# Designing a minibinder for a Candida auris Alba-like protein

The target is the DNA/RNA-binding protein Alba-like domain-containing protein from Candida auris.

Target sequence: MPSGTERLAEILKEENDVFVTESRELYVDVSDALKLPPKMEASLVHVSRNTPSQRLVEKSIKTLNNENGILLTARGNEVKKLVAVIEQIKQQGPKKLRQLNRISIQPSLINPSYNAKHSIPNIQAFYGDEITTTSTEIALTKEIKGHKVYDVPAMSVLLLKSSVEVPYSKFSDWTFQ

Starting binder: MRRVYDEEEGNEIEQIPVKLIDKNGKPYIKVVFLIPMKQPDGSIKVVYVSSVDPALLNMSPKELIAYQRRAVAAQ

Backbone model:
Amino acid sequence: MPSGTERLAEILKEENDVFVTESRELYVDVSDALKLPPKMEASLVHVSRNTPSQRLVEKSIKTLNNENGILLTARGNEVKKLVAVIEQIKQQGPKKLRQLNRISIQPSLINPSYNAKHSIPNIQAFYGDEITTTSTEIALTKEIKGHKVYDVPAMSVLLLKSSVEVPYSKFSDWTFQ
Amino acid sequence: MRRVYDEEEGNEIEQIPVKLIDKNGKPYIKVVFLIPMKQPDGSIKVVYVSSVDPALLNMSPKELIAYQRRAVAAQ
């Protein structure tokens, strides 16, 4: 029987796996719309907590030396890291890149404050005042059924060489700079 | 597409300072603003704005939104 800490880690993993799948689907749609050869392993960068920013920047610049575009994605607390990585790529890498951004809100069962420090929060705080200190089974049931849903950001960034033609009608949900 | 709760949640501006190094090896700060901009159809798009201009750092969220709307209108 998994502990409350193991249960929260499982939920977080499931949400991250869904986001990775969504990022891959977005990459396919974007590369098709831009008529770019699909090079997902090189040209889709998922910004995770555990990957150092320097490695992400180096990978991205290496990709941009060989490809005309790269898609970078992040969710939740990693959005700030993505922004830092984007600015570092633009400073250290090829010049005259175009940047397209898509930022949305996604539901999460995990309180972002509890996830921010590499620890799994106390499950009672996650469920609020209705959780008693004496019943782990009640807490797990409320965690699964209809407990509080949090809004977390999801961010996707395309960095494109200037030679890429963008069919703007297909990118109406994106903002440009 | 993910749900959007309401306009009040979309009005908060994220200010993300990024430490960068100039050509001489000197560190400096570039601030990225993620600005929620309400569209005519009522939807919200978040605009990515970066600046080293310290005047932007002193603006309230309301002032930043007004500033961005003027910049778009001037194009």

All structures and changes in binding described here come from computation, not experiment.

## Candidate 1

Q: Binder R2 has no lasting target contact, while Y48 touches target V83, Q99, N101, M155 and Q177 and hydrogen-bonds to E87. What do R2F and Y48I do?

A: The candidate ranks worse than the starting design. F2 meets target I103 and P153, but the binder shifts and I48 reaches only N101 and Q177. Losing tyrosine's reach and hydroxyl may outweigh the new packing.

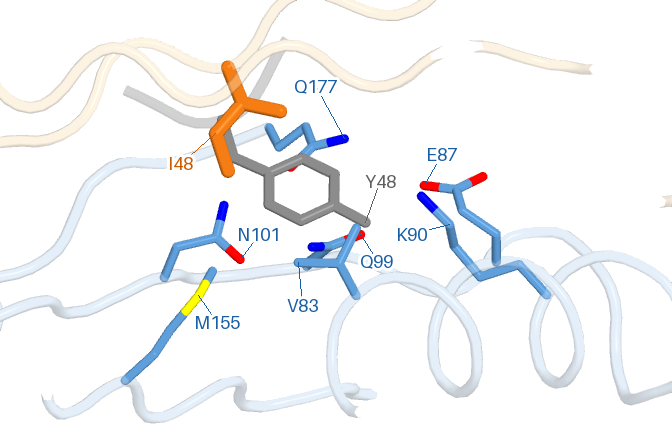
Y48I beside target E87, N101 and Q177, with the old side chain gray, the new one orange and target residues blue. In every panel, a dashed line is a polar contact in that particular model; the text goes by what most predictions agree on, which may be fewer bonds.

## Candidate 2

Q: On neighboring binder strands, I16 rests against target K80 and V83, and V32 against V83 and E87. How do I16R and V32N fare?

A: They rank far worse, and the binder cannot be placed reliably. Charged and polar groups probably suit the nonpolar surface around target V83 poorly.

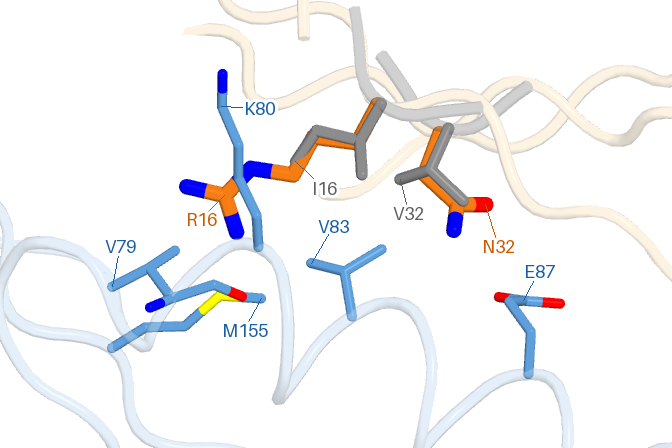
I16R and V32N overlaid on the earlier pose, near target K80, V83 and E87.

## Candidate 3

Q: Binder K30 forms a salt bridge with target E87, the hydrogen-bond partner of binder Y48. What follows from K30N and Y48N?

A: This pair ranks far worse, with no dependable binding geometry. Removing two partners of E87 along with the aromatic packing is a plausible cause.

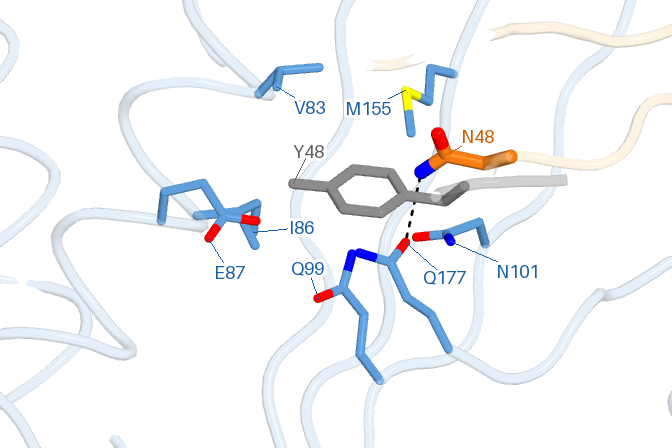
Y48N near target V83, E87, N101 and Q177.

## Candidate 4

Q: In the binder's second strand, V18 touches target A84 and E87, and L20 touches E87, Q88 and Q91. What about V18F with L20N?

A: The result ranks worse. In a shifted pose, F18 keeps valine's partners, while N20 trades leucine's packing for a hydrogen bond to target Q88. Either replacement could spoil the fit along this helix.

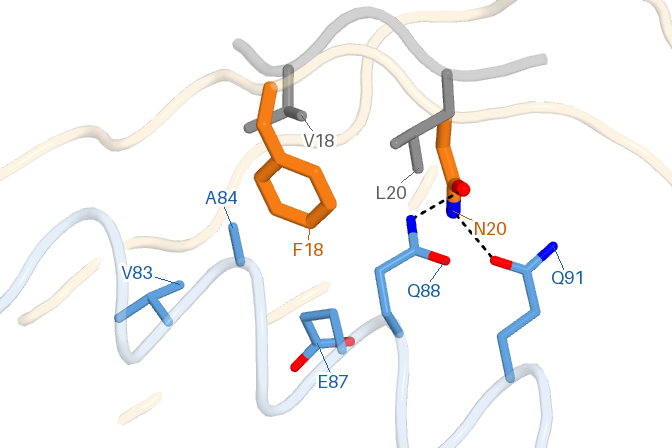
V18F and L20N near target A84, E87 and Q88, with the old binder overlaid on the new pose.

## Candidate 5

Q: How does L20F alone affect the binder's fit against target E87, Q88 and Q91?

A: It ranks worse. F20 touches the same residues, and binder K19 gains a backbone hydrogen bond to target Q88, so the contacts leave the decline unexplained.

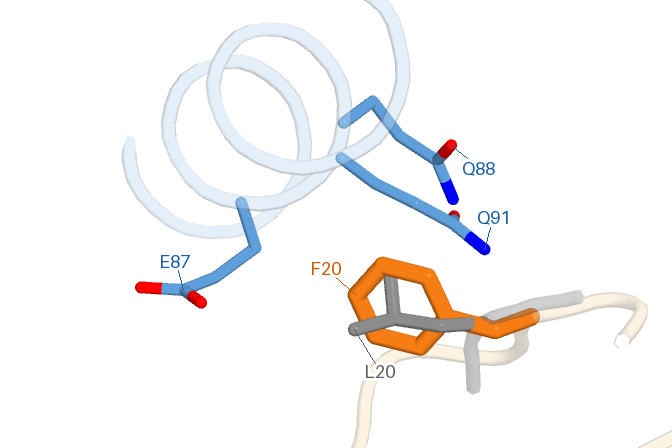
L20F beside target E87, Q88 and Q91.

## Candidate 6

Q: Binder R2 lacks a regular partner, and I21 hydrogen-bonds through its backbone to target Q91. What happens with R2L and I21K?

A: The ranking hardly moves, and the starting design remains the incumbent. L2 reaches target I103 without evident benefit. K21 keeps the bond, presumably because it needs no particular side chain.

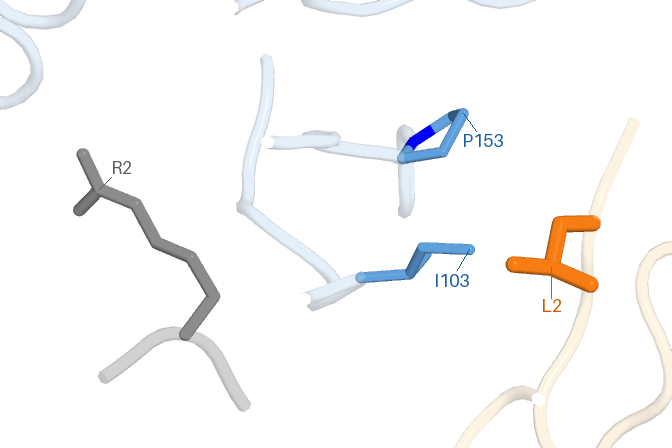
R2L near target I103 and P153, with the old binder overlaid on the new pose.

## Candidate 7

Q: E14, in the binder's second strand, only grazes target K80. Where does E14F land?

A: It ranks better and becomes the incumbent. F14 finds no consistent partner, but the binder repositions: its L34 moves from target I103 to M155, its I44 meets I103, and its S50 hydrogen-bonds to E87. The benefit therefore seems indirect.

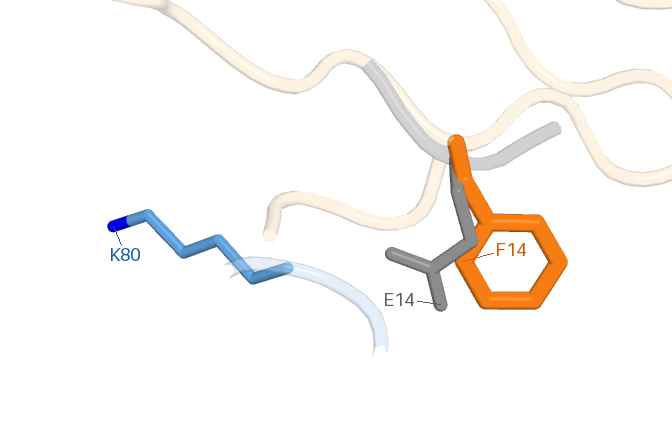
E14F beside target K80.

## Candidate 8

Q: Binder loop residues E7 and V52 make no sustained target contact. What comes of E7P and V52T?

A: Together they rank better, and both are kept. Neither engages the target, but the pose changes. Binder R3 hydrogen-bonds to the target's D151 backbone, and binder F14 and V18 meet target P153 and V83, respectively, while some other packing is lost. Altered loop shape, perhaps from proline's rigidity, may be responsible.

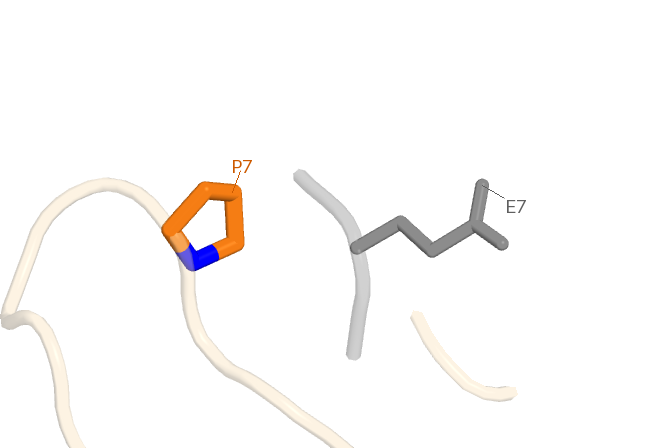
E7P, with the old binder overlaid on the new pose and no target residue near enough to draw.

## Candidate 9

Q: R3, in the binder's first strand, now bonds to the backbone of target D151. What does R3V do?

A: Valine ranks worse. The bond disappears, the pose shifts, and binder F14 leaves target P153. Arginine's long, hydrogen-donating side chain likely anchors this edge.

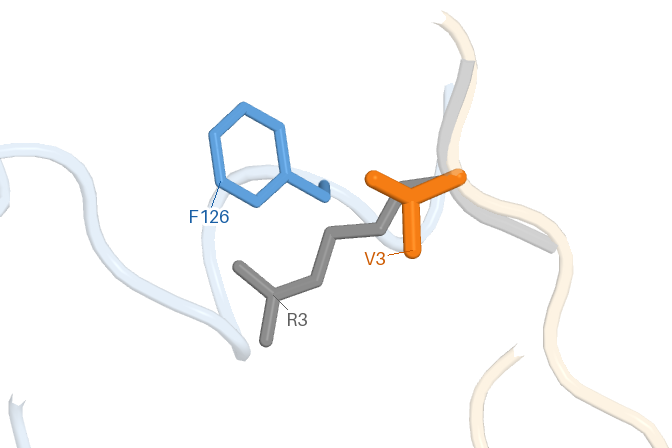
R3V near target F126, with the old binder overlaid on the new pose.

## Candidate 10

Q: I44, in the binder's fourth strand, now just brushes target I103 and D173. How does I44N compare?

A: It ranks about level with the incumbent and is not kept. N44 skims those residues and target S104, suggesting a peripheral position that tolerates polarity.

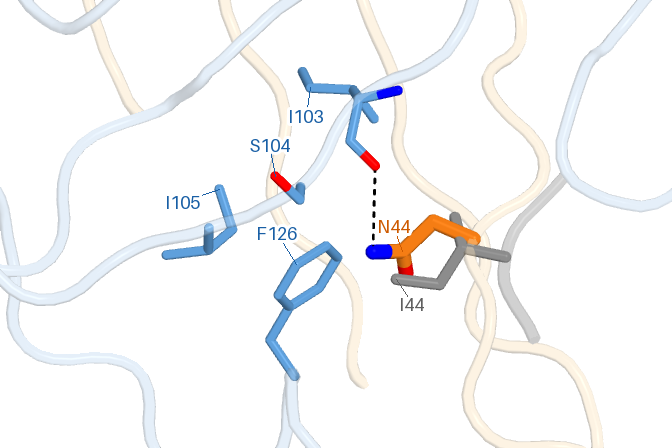
I44N near target I103, S104 and I105.

## Candidate 11

Q: Binder I21 still makes its backbone bond to target Q91. What is the effect of I21K alone?

A: The ranking is essentially unchanged, so I21 stays. The bond persists, as expected of a main-chain interaction.

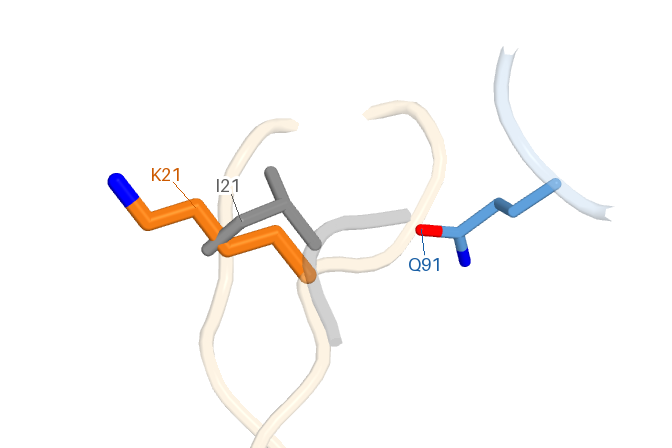
I21K beside target Q91.

## Candidate 12

Q: Binder Y48 hydrogen-bonds to target E87 and lies against N101, M155 and Q177. How does Y48N fare by itself?

A: This replacement ranks worse. N48 touches and hydrogen-bonds to target Q177 alone. Like isoleucine earlier, asparagine seems too short to span the site.

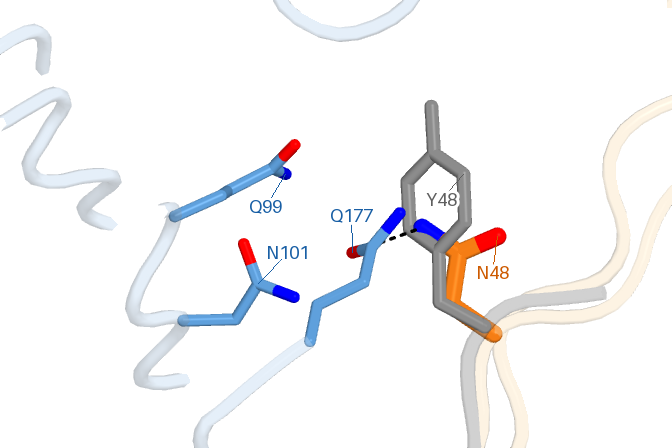
Y48N near target Q99, N101 and Q177, with the old binder overlaid on the new pose.

## Candidate 13

Q: P36, in the binder's third strand, sits against target I103, which binder I44 lightly touches. What do P36V and I44N yield?

A: The candidate ranks better, and both replacements carry forward. V36 retains the I103 contact, N44 stays marginal, and binder L20 and Y48 regain target Q91 and V83, respectively. Since I44N alone changes little, P36V probably matters, alone or in combination. Valine may suit the strand better than proline.

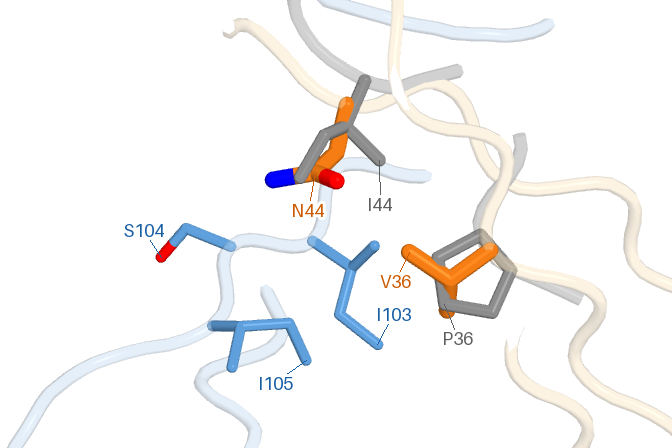
P36V and I44N near target I103, S104 and I105.

## Candidate 14

Q: Binder I21 bonds to target Q91, while N58 in the binder's helix has no stable target partner. What about I21K with N58K?

A: They rank much like the incumbent, which stays. K21 preserves the backbone bond and K58 gains no partner, so the interface appears undisturbed.

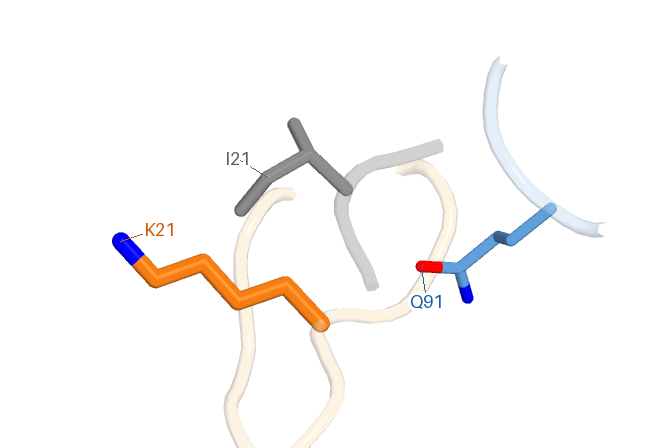
I21K next to target Q91.

## Candidate 15

Q: M37, in the binder's third strand, makes no persistent target contact. How does M37I rank?

A: About the same, and it is not adopted. I37 also stays out of the interface, which probably explains the tie.

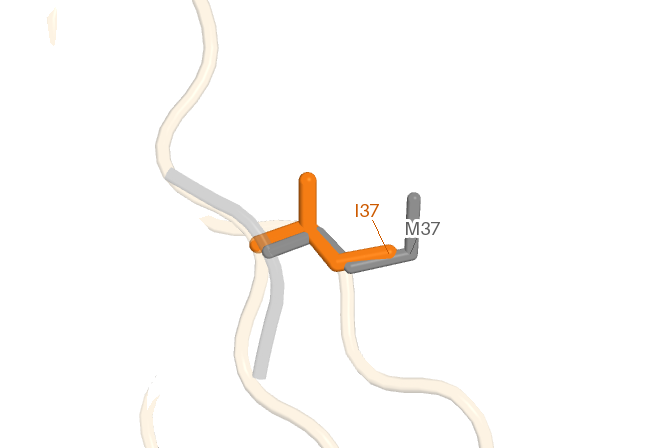
M37I, with no target residue near enough to draw.

## What the predictions favor

The best design is candidate 13, carrying E7P, E14F, P36V, I44N and V52T. It ranks far better than the start in predicted binding, and its interface is modelled with confidence.

Final binder: MRRVYDPEEGNEIFQIPVKLIDKNGKPYIKVVFLIVMKQPDGSNKVVYVSSTDPALLNMSPKELIAYQRRAVAAQ

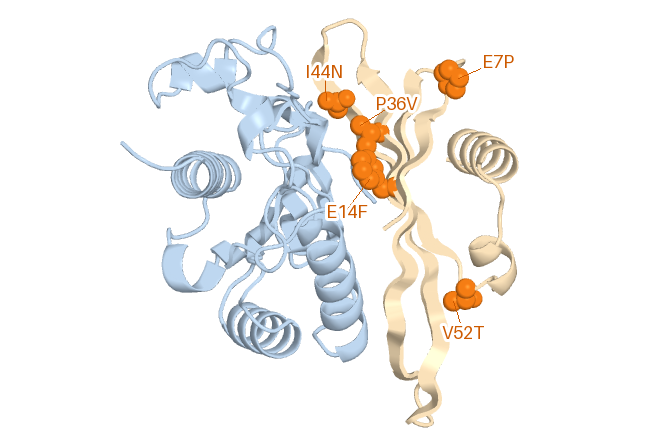
The final complex, with the target pale blue, the binder pale orange and side chains changed from the start as orange spheres.

The predictions favor aliphatic side chains along the target helix from K80 to Q91, supplied by binder I16, V18, L20 and V32. They also favor polar partners for target E87: a lysine at binder position 30 and a tyrosine at 48, whose ring covers the adjoining surface. Binder Y28 and the backbone at position 21 hydrogen-bond to target Q91.

Beside the helix, nonpolar binder F14, L34, V36 and V46 cover a patch including target I103, I105, P153 and M155. Binder V46 adds a backbone bond to target T175, and binder R3 reaches the backbone of target D151. Replacements without direct contacts can also help, apparently by adjusting the pose.

The predictions disfavor shortening binder Y48 or R3, swapping L20 for phenylalanine, combining V18F with L20N, and making positions 16 and 32 charged and polar together. Binder positions 21, 37, 44 and 58 tolerate the replacements tried.